# Fitting a minibinder to NADH dehydrogenase

A surface rich in methionine and aromatic rings offers plenty of nonpolar area to bury, but few directional bonds to hold a partner in place. Polar groups around it can supply direction, at the cost of shedding water. This is the problem posed by a site on NADH dehydrogenase from Pseudomonadota, approached here with a helical minibinder of 63 residues.

Target sequence, possibly a single domain: MSAILDNSKPHLAEIAQLTEKVANLDAQMNDIKTRVPENRVSIILLSGEFDKAIAAFIMANGAIGMGMEVTMYFTFWGCSVIKKGKRLKGKSFPNKMINLMLPGSAKDLPPSKMSFGGLGRKMFNYMMKNNMASLEEQIEIAEEAGVKFQVCAPSLGVMGFDHDEWVVPVDICGVAAMYEVALNARTAYFIS

Starting binder: DNEMRRIAKKLIAAGKEFFDNGGNEDTFADFLKKFAKDNGVSYDYLTDPDFQAKLIQVLQEQQ

The predicted pose of the binder on its target:
Amino acid sequence: MSAILDNSKPHLAEIAQLTEKVANLDAQMNDIKTRVPENRVSIILLSGEFDKAIAAFIMANGAIGMGMEVTMYFTFWGCSVIKKGKRLKGKSFPNKMINLMLPGSAKDLPPSKMSFGGLGRKMFNYMMKNNMASLEEQIEIAEEAGVKFQVCAPSLGVMGFDHDEWVVPVDICGVAAMYEVALNARTAYFIS
Amino acid sequence: DNEMRRIAKKLIAAGKEFFDNGGNEDTFADFLKKFAKDNGVSYDYLTDPDFQAKLIQVLQEQQ
Repeated sequence: MSAILDNSKPHLAEIAQLTEKVANLDAQMNDIKTRVPENRVSIILLSGEFDKAIAAFIMANGAIGMGMEVTMYFTFWGCSVIKKGKRLKGKSFPNKMINLMLPGSAKDLPPSKMSFGGLGRKMFNYMMKNNMASLEEQIEIAEEAGVKFQVCAPSLGVMGFDHDEWVVPVDICGVAAMYEVALNARTAYFIS
Repeated sequence: DNEMRRIAKKLIAAGKEFFDNGGNEDTFADFLKKFAKDNGVSYDYLTDPDFQAKLIQVLQEQQ
């Protein structure tokens, strides 16, 4: 039944106009939603240096405390930050060589500056003990708080890492999965 | 960069001999310190990410 020509009922015509306006606004709202950044932080960590890893986890834990979603993507040297230790068993010569040249875990990371043959890391650890949680503790806090961890799949082949070398649950993924997080993130950091 | 590549190639060759002669995780640090001394570089040079990137590149080229 058509009410198109019934001009004796102005309420019906007004309802039809309002219905069209609501549909147009709904379409506009859906379009806006696809362009508004998600309440999300994306942190990409390339560096396997202690001070840079600490900065990354301070930012991640701070963002979680602000109620944001946090995803951390580890690639190349950054993967050493969340390793359990050195894994050599079953690895080829190139992969053994690479893994012996790299830090084994968060506790083994050198500082980017003031290394002094390893004394700089010890001094930094001492100063941190009185002022903030250790890197290892911050990794645990991030995991318990719901930070998502991604590991760069190509890095496994290049750096000779196995799938099960991590102290936290990880999603081993490629750049496409990283971009799905980063492209719509409100804030994205690349720490190298 | 040609210098980094030259040292990386030497390290790879020395590393093969190190493992062939029974080298392991416990003796690797001493091996690396001796290698640094014999080649006129610091231990920190060998652990620097720029050198490690070159080392990985050279290892991939030899596969």

All structures and effects on binding are computed by a predictive model, not measured.

Initially, binder helices 1, 2 and 4 cover a patch including target Phe93, Met97 and Met101, and helix 4 also reaches target Trp77. Swaps always refer to the binder, and each trial is built on and compared with the best design so far.

## Trial 1

Problem: What follows from L11P and I12R in helix 1, with I56M in helix 4?

Solution: The design is predicted to bind far worse and is discarded. Originally, Leu11 touches target Met97 and Met101, Ile12 target Phe93, and Ile56 target Ile98 and Met159. The variant cannot be placed reliably. Proline may disrupt the helix and arginine may suit the nonpolar patch poorly, but no swap is isolated.

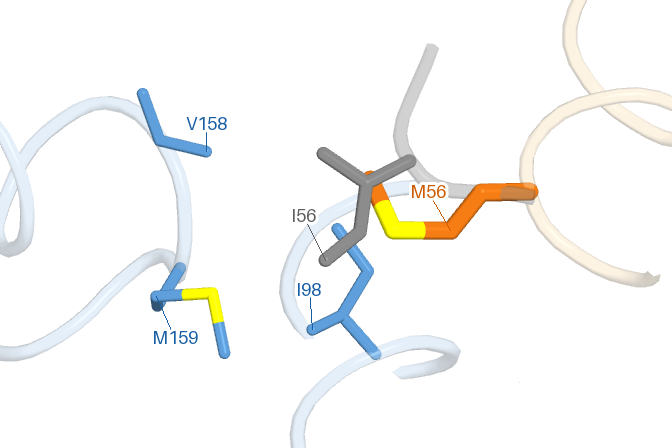
I56M near target Ile98 and Met159, with the old side chain gray, the new one orange and target residues blue. These views use one predicted model apiece and draw its polar contacts as dashes; some don't hold up in repeat predictions, and the text doesn't count them.

## Trial 2

Problem: Does G15S, adding a small side chain to helix 1, matter?

Solution: Predicted binding is about the same, so glycine stays. Serine rests against target Phe93 and Met97, which glycine only grazes. There seems to be room for it, but the added contact brings no clear benefit.

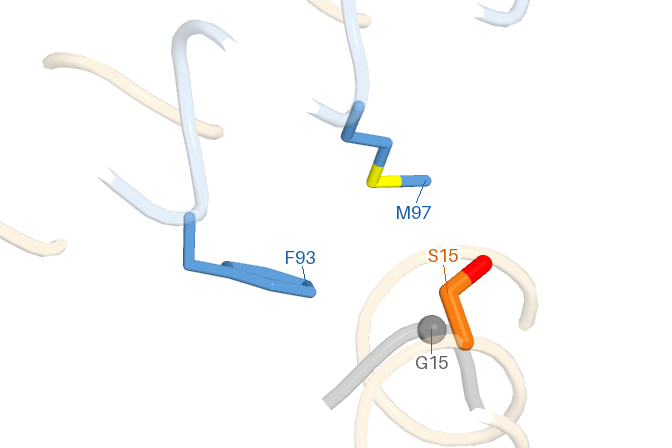
G15S beside target Phe93 and Met97.

## Trial 3

Problem: How do K16R in helix 1 and P49E in helix 4 fare together?

Solution: The pair is expected to enhance affinity and is kept. Arg16, like lysine, lies against target Phe93. Binder Glu49 retains proline's contact with target Trp77 and adds a hydrogen bond to the target Gly48 backbone, despite approaching the negative charge of the target's own Glu49. Binder Asp44 also gains bonds to the backbone of target Phe116 and Gly117. These bonds may outweigh the repulsion, though neither swap can be credited alone.

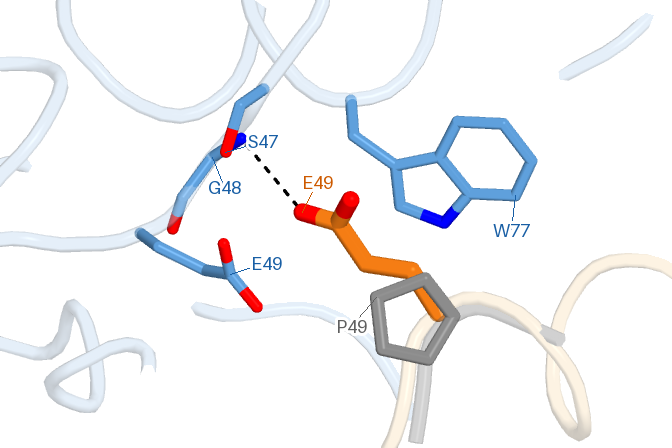
P49E near target Gly48, Glu49 and Trp77.

## Trial 4

Problem: What about E49R and Q52S in helix 4, plus Q63W at the terminus?

Solution: The design scores level with the best so far and is not adopted. Arg49 loses the bond to target Gly48 and meets another like charge, target Lys52. Ser52 still bonds to target Trp77 but not to the target Met101 backbone, while Trp63 keeps contact with target Pro94. Gains and losses could be cancelling.

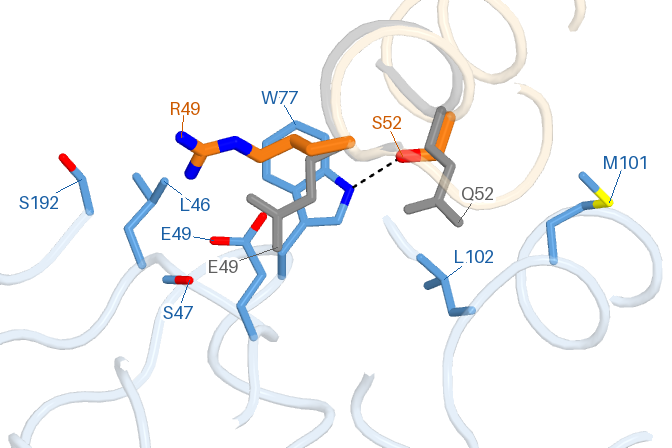
E49R and Q52S near target Glu49, Trp77 and Met101.

## Trial 5

Problem: What is the effect of G15Y in helix 1 with terminal Q63I?

Solution: These swaps are predicted to weaken binding greatly and are dropped. Tyr15 bonds to the target Met97 backbone and reaches target Met101, but binder Leu11 loses target Met97 and binder Ile12 loses target Phe93. Since Ile63 still touches target Pro94, the likelier cause is the bulky ring displacing its neighbors.

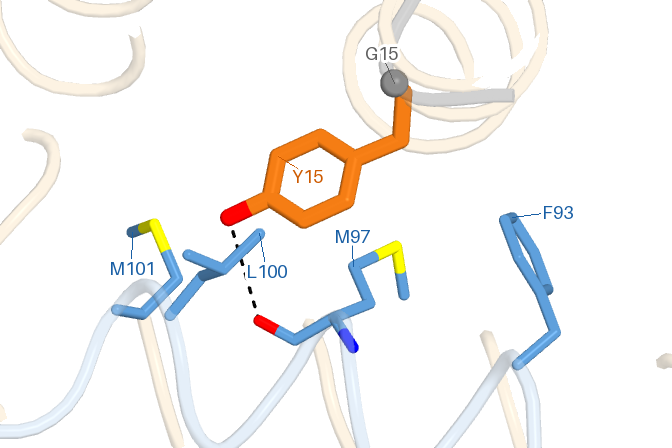
G15Y among target Phe93, Met97 and Met101.

## Trial 6

Problem: How does the design respond to L32M in helix 2?

Solution: It scores below the best so far, and leucine stays. Both side chains touch target Met101, but binder Asp44 loses its bond to target Phe116. Branched leucine may position the binder more firmly than flexible methionine.

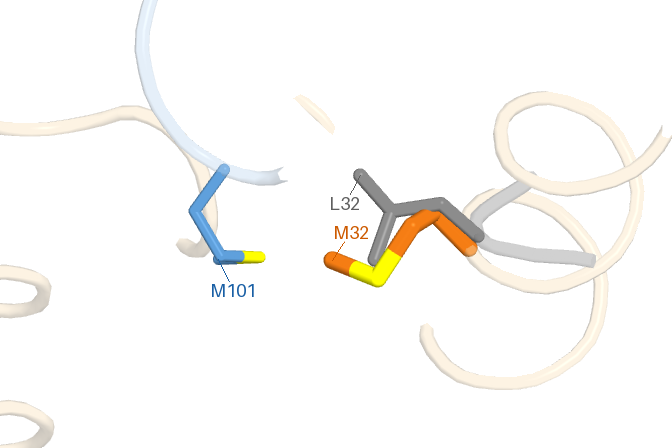
L32M beside target Met101.

## Trial 7

Problem: What happens when F19L removes a ring from helix 1?

Solution: The design is predicted to bind better, and Leu19 is carried forward. It preserves contact with target Phe93 and Leu100 and adds target Lys96, while binder Phe51 gains target Met101. Leucine may fit this spot more easily than a broad, flat ring.

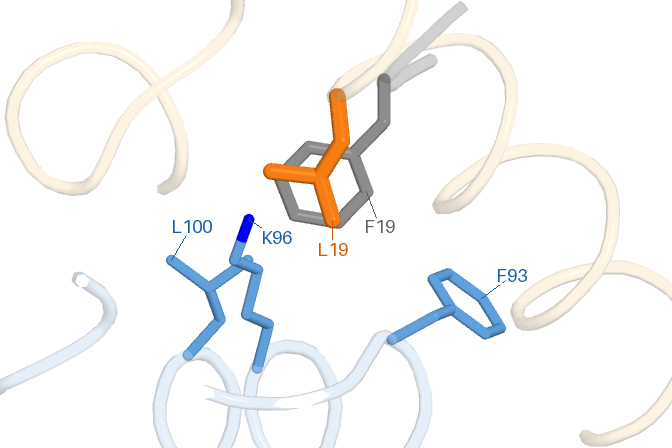
F19L among target Phe93, Lys96 and Leu100.

## Trial 8

Problem: Does Q63E, adding a charge at the terminus, make a difference?

Solution: Expected affinity is essentially unchanged, and glutamine stays. Glutamate makes fuller contact with target Pro94, but a chain end probably contributes little.

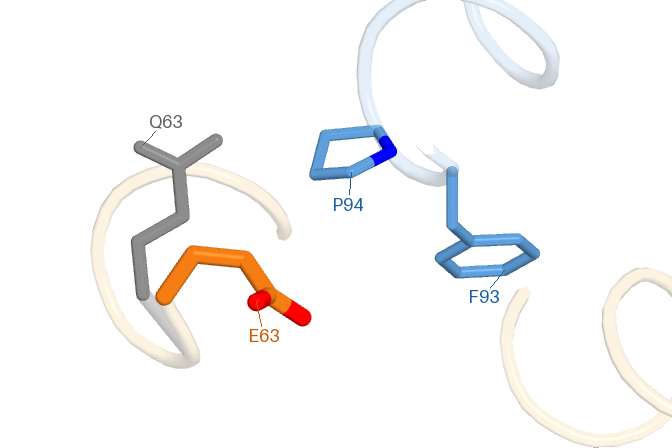
Q63E near target Phe93 and Pro94.

## Trial 9

Problem: What do N24D and E25A do in the loop after helix 1?

Solution: Predicted binding holds steady, and neither is kept. Either residue at binder position 24 only brushes target Leu100. Ala25 retains target Lys86 but loses target Leu88, suggesting that this edge contact is dispensable here.

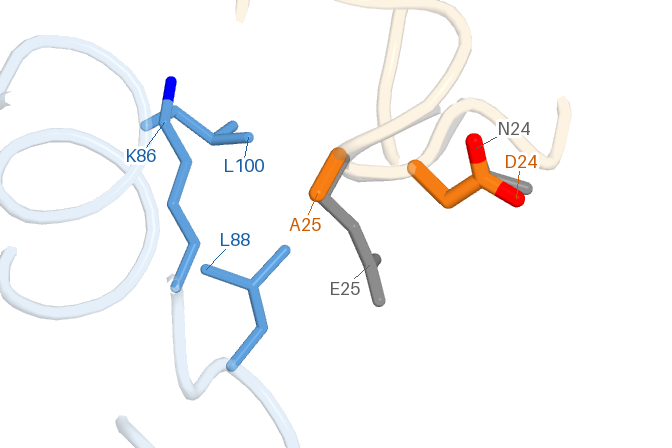
E25A and N24D near target Lys86, Leu88 and Leu100.

## Trial 10

Problem: How does E49F, trading a charge for a ring in helix 4, fare?

Solution: It is expected to reduce affinity, so glutamate stays. Phenylalanine still touches target Glu49 and Trp77 and removes the charge repulsion, but the hydrogen bond to target Gly48 disappears. Nonpolar contact apparently does not replace what glutamate supplies.

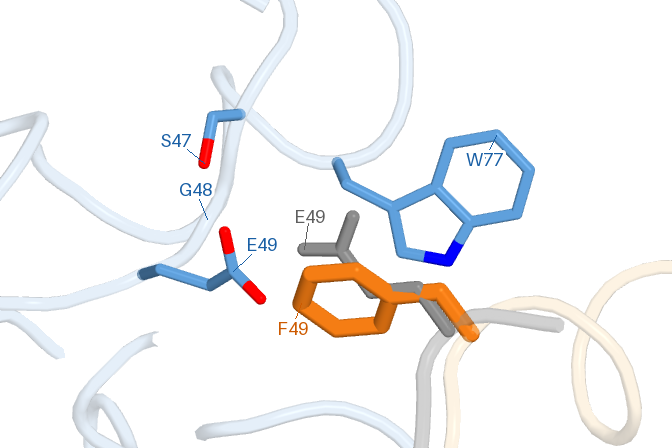
E49F near target Gly48, Glu49 and Trp77.

## Trial 11

Problem: What comes of F28V, a smaller side chain in helix 2?

Solution: The design scores about the same, and phenylalanine remains. Valine gives up target Met97 and Met101, keeps target Leu100 and reaches target Lys86. Binder Phe18 and Phe31 replace Leu19 against target Leu100, so repacking may compensate.

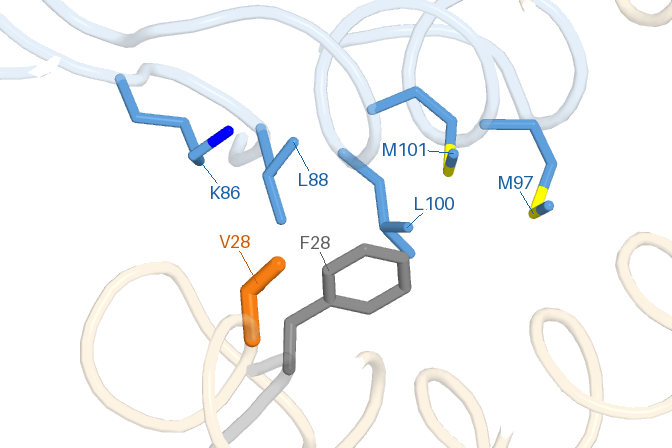
F28V near target Lys86, Met97, Leu100 and Met101.

## Trial 12

Problem: What results from K33R in helix 2 with Q52T and L55I in helix 4?

Solution: Together they are predicted to strengthen binding, and all are kept. Arg33 bonds to the target Gly117 backbone, whereas lysine has no stable contact. Thr52 keeps the bond to target Trp77 and exchanges a bond to the target Met101 backbone for packing against target Met101 and Leu102. Its hydroxyl and methyl groups plausibly suit this mixed surface. Ile55, like leucine, touches target Met101. The individual contributions remain unresolved.

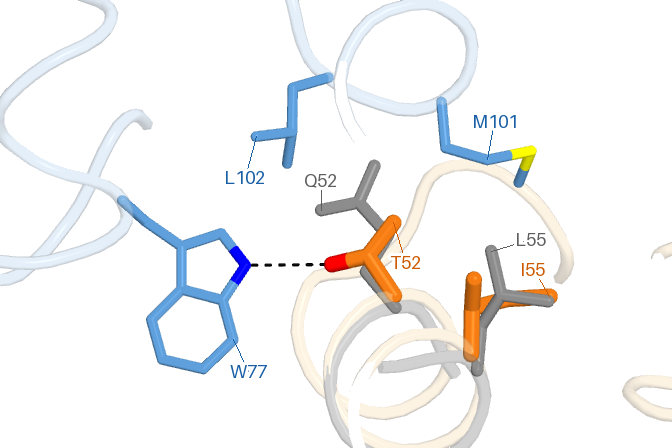
Q52T and L55I near target Trp77, Met101 and Leu102.

## Trial 13

Problem: Does removing one carbon from helix 4 with I55V matter?

Solution: The variant is predicted to bind worse, so isoleucine stays. Valine still reaches target Met101, but binder Leu32 loses that residue and binder Thr52 loses target Leu102. The extra carbon may support the surrounding packing.

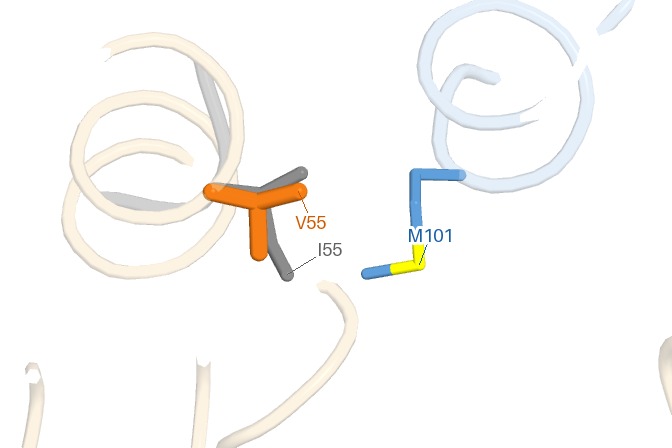
I55V beside target Met101.

## Trial 14

Problem: How do D44A in helix 3 and E49Q in helix 4 combine?

Solution: They score far below the best design so far and are rejected. Alanine loses aspartate's hydrogen bonds to target Ser115, Phe116 and Gly117, and binder Arg33 and Tyr43 also leave target Gly117. Gln49 keeps the bond to target Gly48 and adds one to target Ser47. Releasing the target loop around Gly117 probably contributes, though the swaps are not separated.

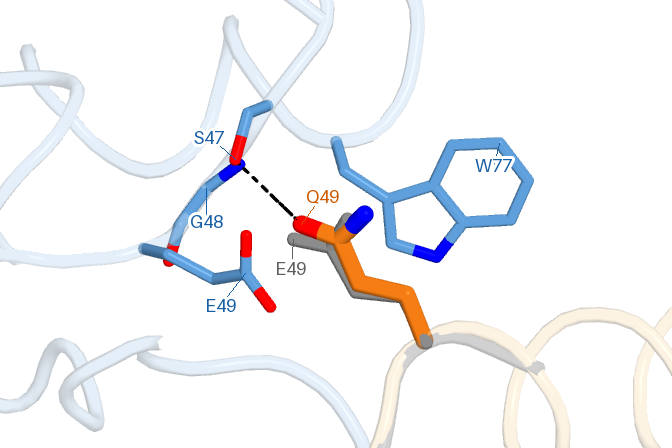
E49Q near target Ser47, Gly48 and Trp77.

## Trial 15

Problem: What about I12L in helix 1, E25R in the following loop and D44G in helix 3?

Solution: The set is expected to reduce affinity and is dropped. Leu12 shifts from target Phe93 to target Met97, and Arg25 adds a bond to the target Lys86 backbone. Gly44 makes no lasting contact, and binder Arg33 and Tyr43 again lose target Gly117. That recurrence implicates the missing aspartate without isolating it.

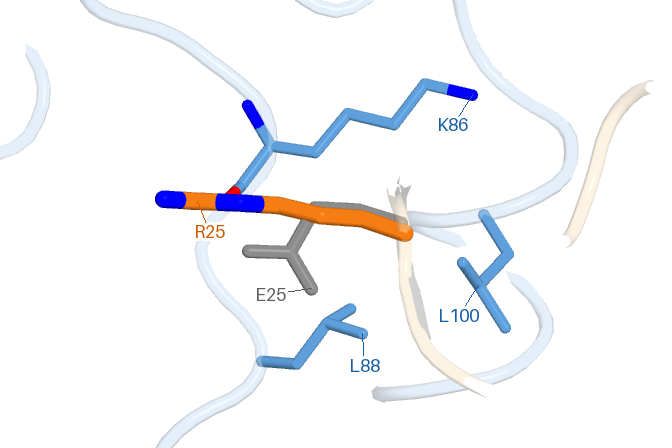
E25R near target Lys86 and Leu88.

## Trial 16

Problem: What if E25A in the loop and E49Q in helix 4 remove two charges?

Solution: The pair is predicted to weaken binding and is not kept. Ala25 still touches target Lys86, and Gln49 retains target Gly48, Glu49 and Trp77. The contacts do not explain the decline.

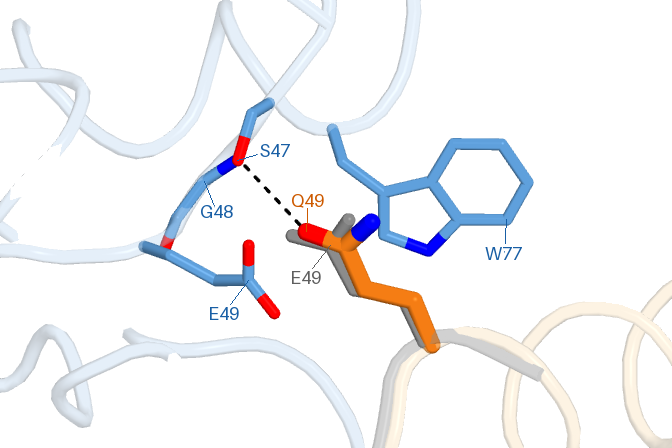
E49Q beside target Gly48, Glu49 and Trp77.

## Trial 17

Problem: What does E49Q do alone?

Solution: It scores below the best design so far, so glutamate stays. The bond to target Gly48 and packing against target Glu49 and Trp77 persist, and a like-charge pairing disappears. This isolates a preference for glutamate that the contacts leave unexplained, and it could account for trial 16.

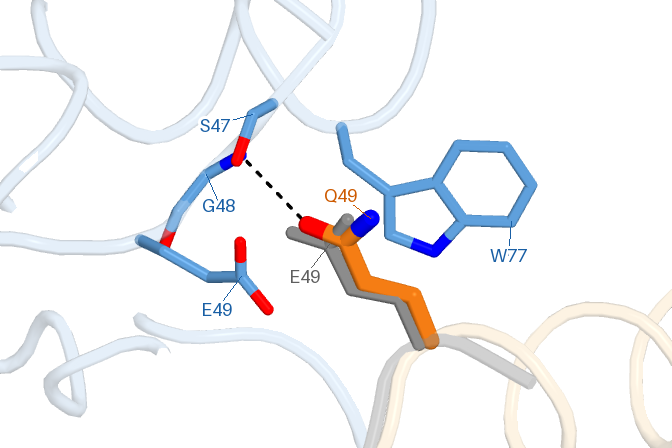
E49Q with target Ser47, Gly48, Glu49 and Trp77.

## Trial 18

Problem: How does R33K in helix 2 fare alongside D44A and E49Q?

Solution: The design is predicted to bind worse and is set aside. Lys33 and Ala44 lose the bonds to target Ser115 through Gly117, while Gln49 still bonds to target Gly48. This again suggests that the loop bonds matter, although the contacts do not show why the decline is smaller than in trial 14.

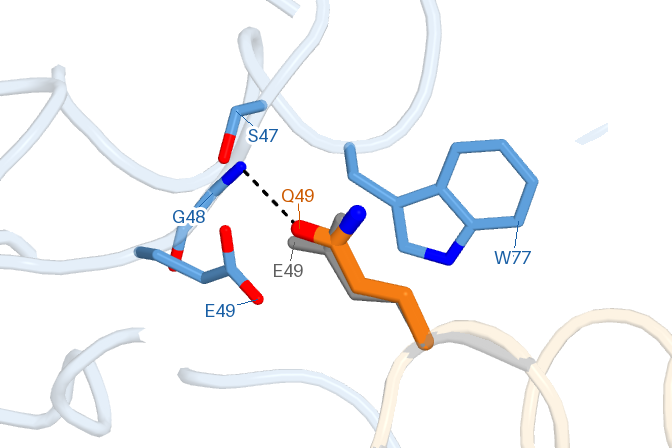
E49Q near target Gly48, Glu49 and Trp77.

## What this target wants

The best design overall comes from trial 12. It carries K16R, F19L, K33R, P49E, Q52T and L55I, has a confidently modelled interface, and is predicted to bind far better than the start.

Final binder: DNEMRRIAKKLIAAGREFLDNGGNEDTFADFLRKFAKDNGVSYDYLTDEDFTAKIIQVLQEQQ

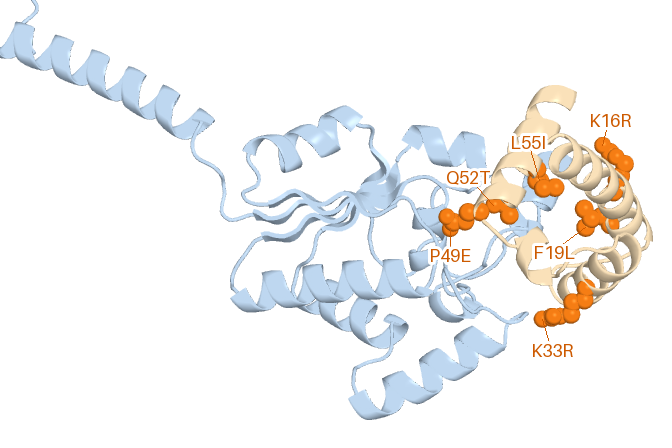
The final complex, with the target pale blue, the binder pale orange and side chains that differ from the start as orange spheres.

The predictions favor a closely fitted nonpolar center. Binder Leu11, Phe28, Leu32, Phe51 and Ile55 surround target Met101. Binder Ile12 and Leu19 cover target Phe93, while binder Ile56 and Leu59 meet target Ile98. Shape matters, with leucine preferred to phenylalanine at binder position 19, leucine to methionine at 32, and isoleucine to valine at 55.

Around that center, the favored designs offer hydrogen bonds: binder Arg33 and Asp44 to the target loop at Ser115 through Gly117, binder Glu49 to target Gly48, and binder Thr52 to target Trp77. Support for positions 33, 44 and 52 comes only from combined swaps. Binder positions 24, 25, 28 and 63 appear more tolerant.

The predictions argue against glutamine or phenylalanine at binder position 49, even though both remove an apparent repulsion. With less certainty, they also discourage proline within helix 1, a bulky ring at position 15, and removal of Asp44.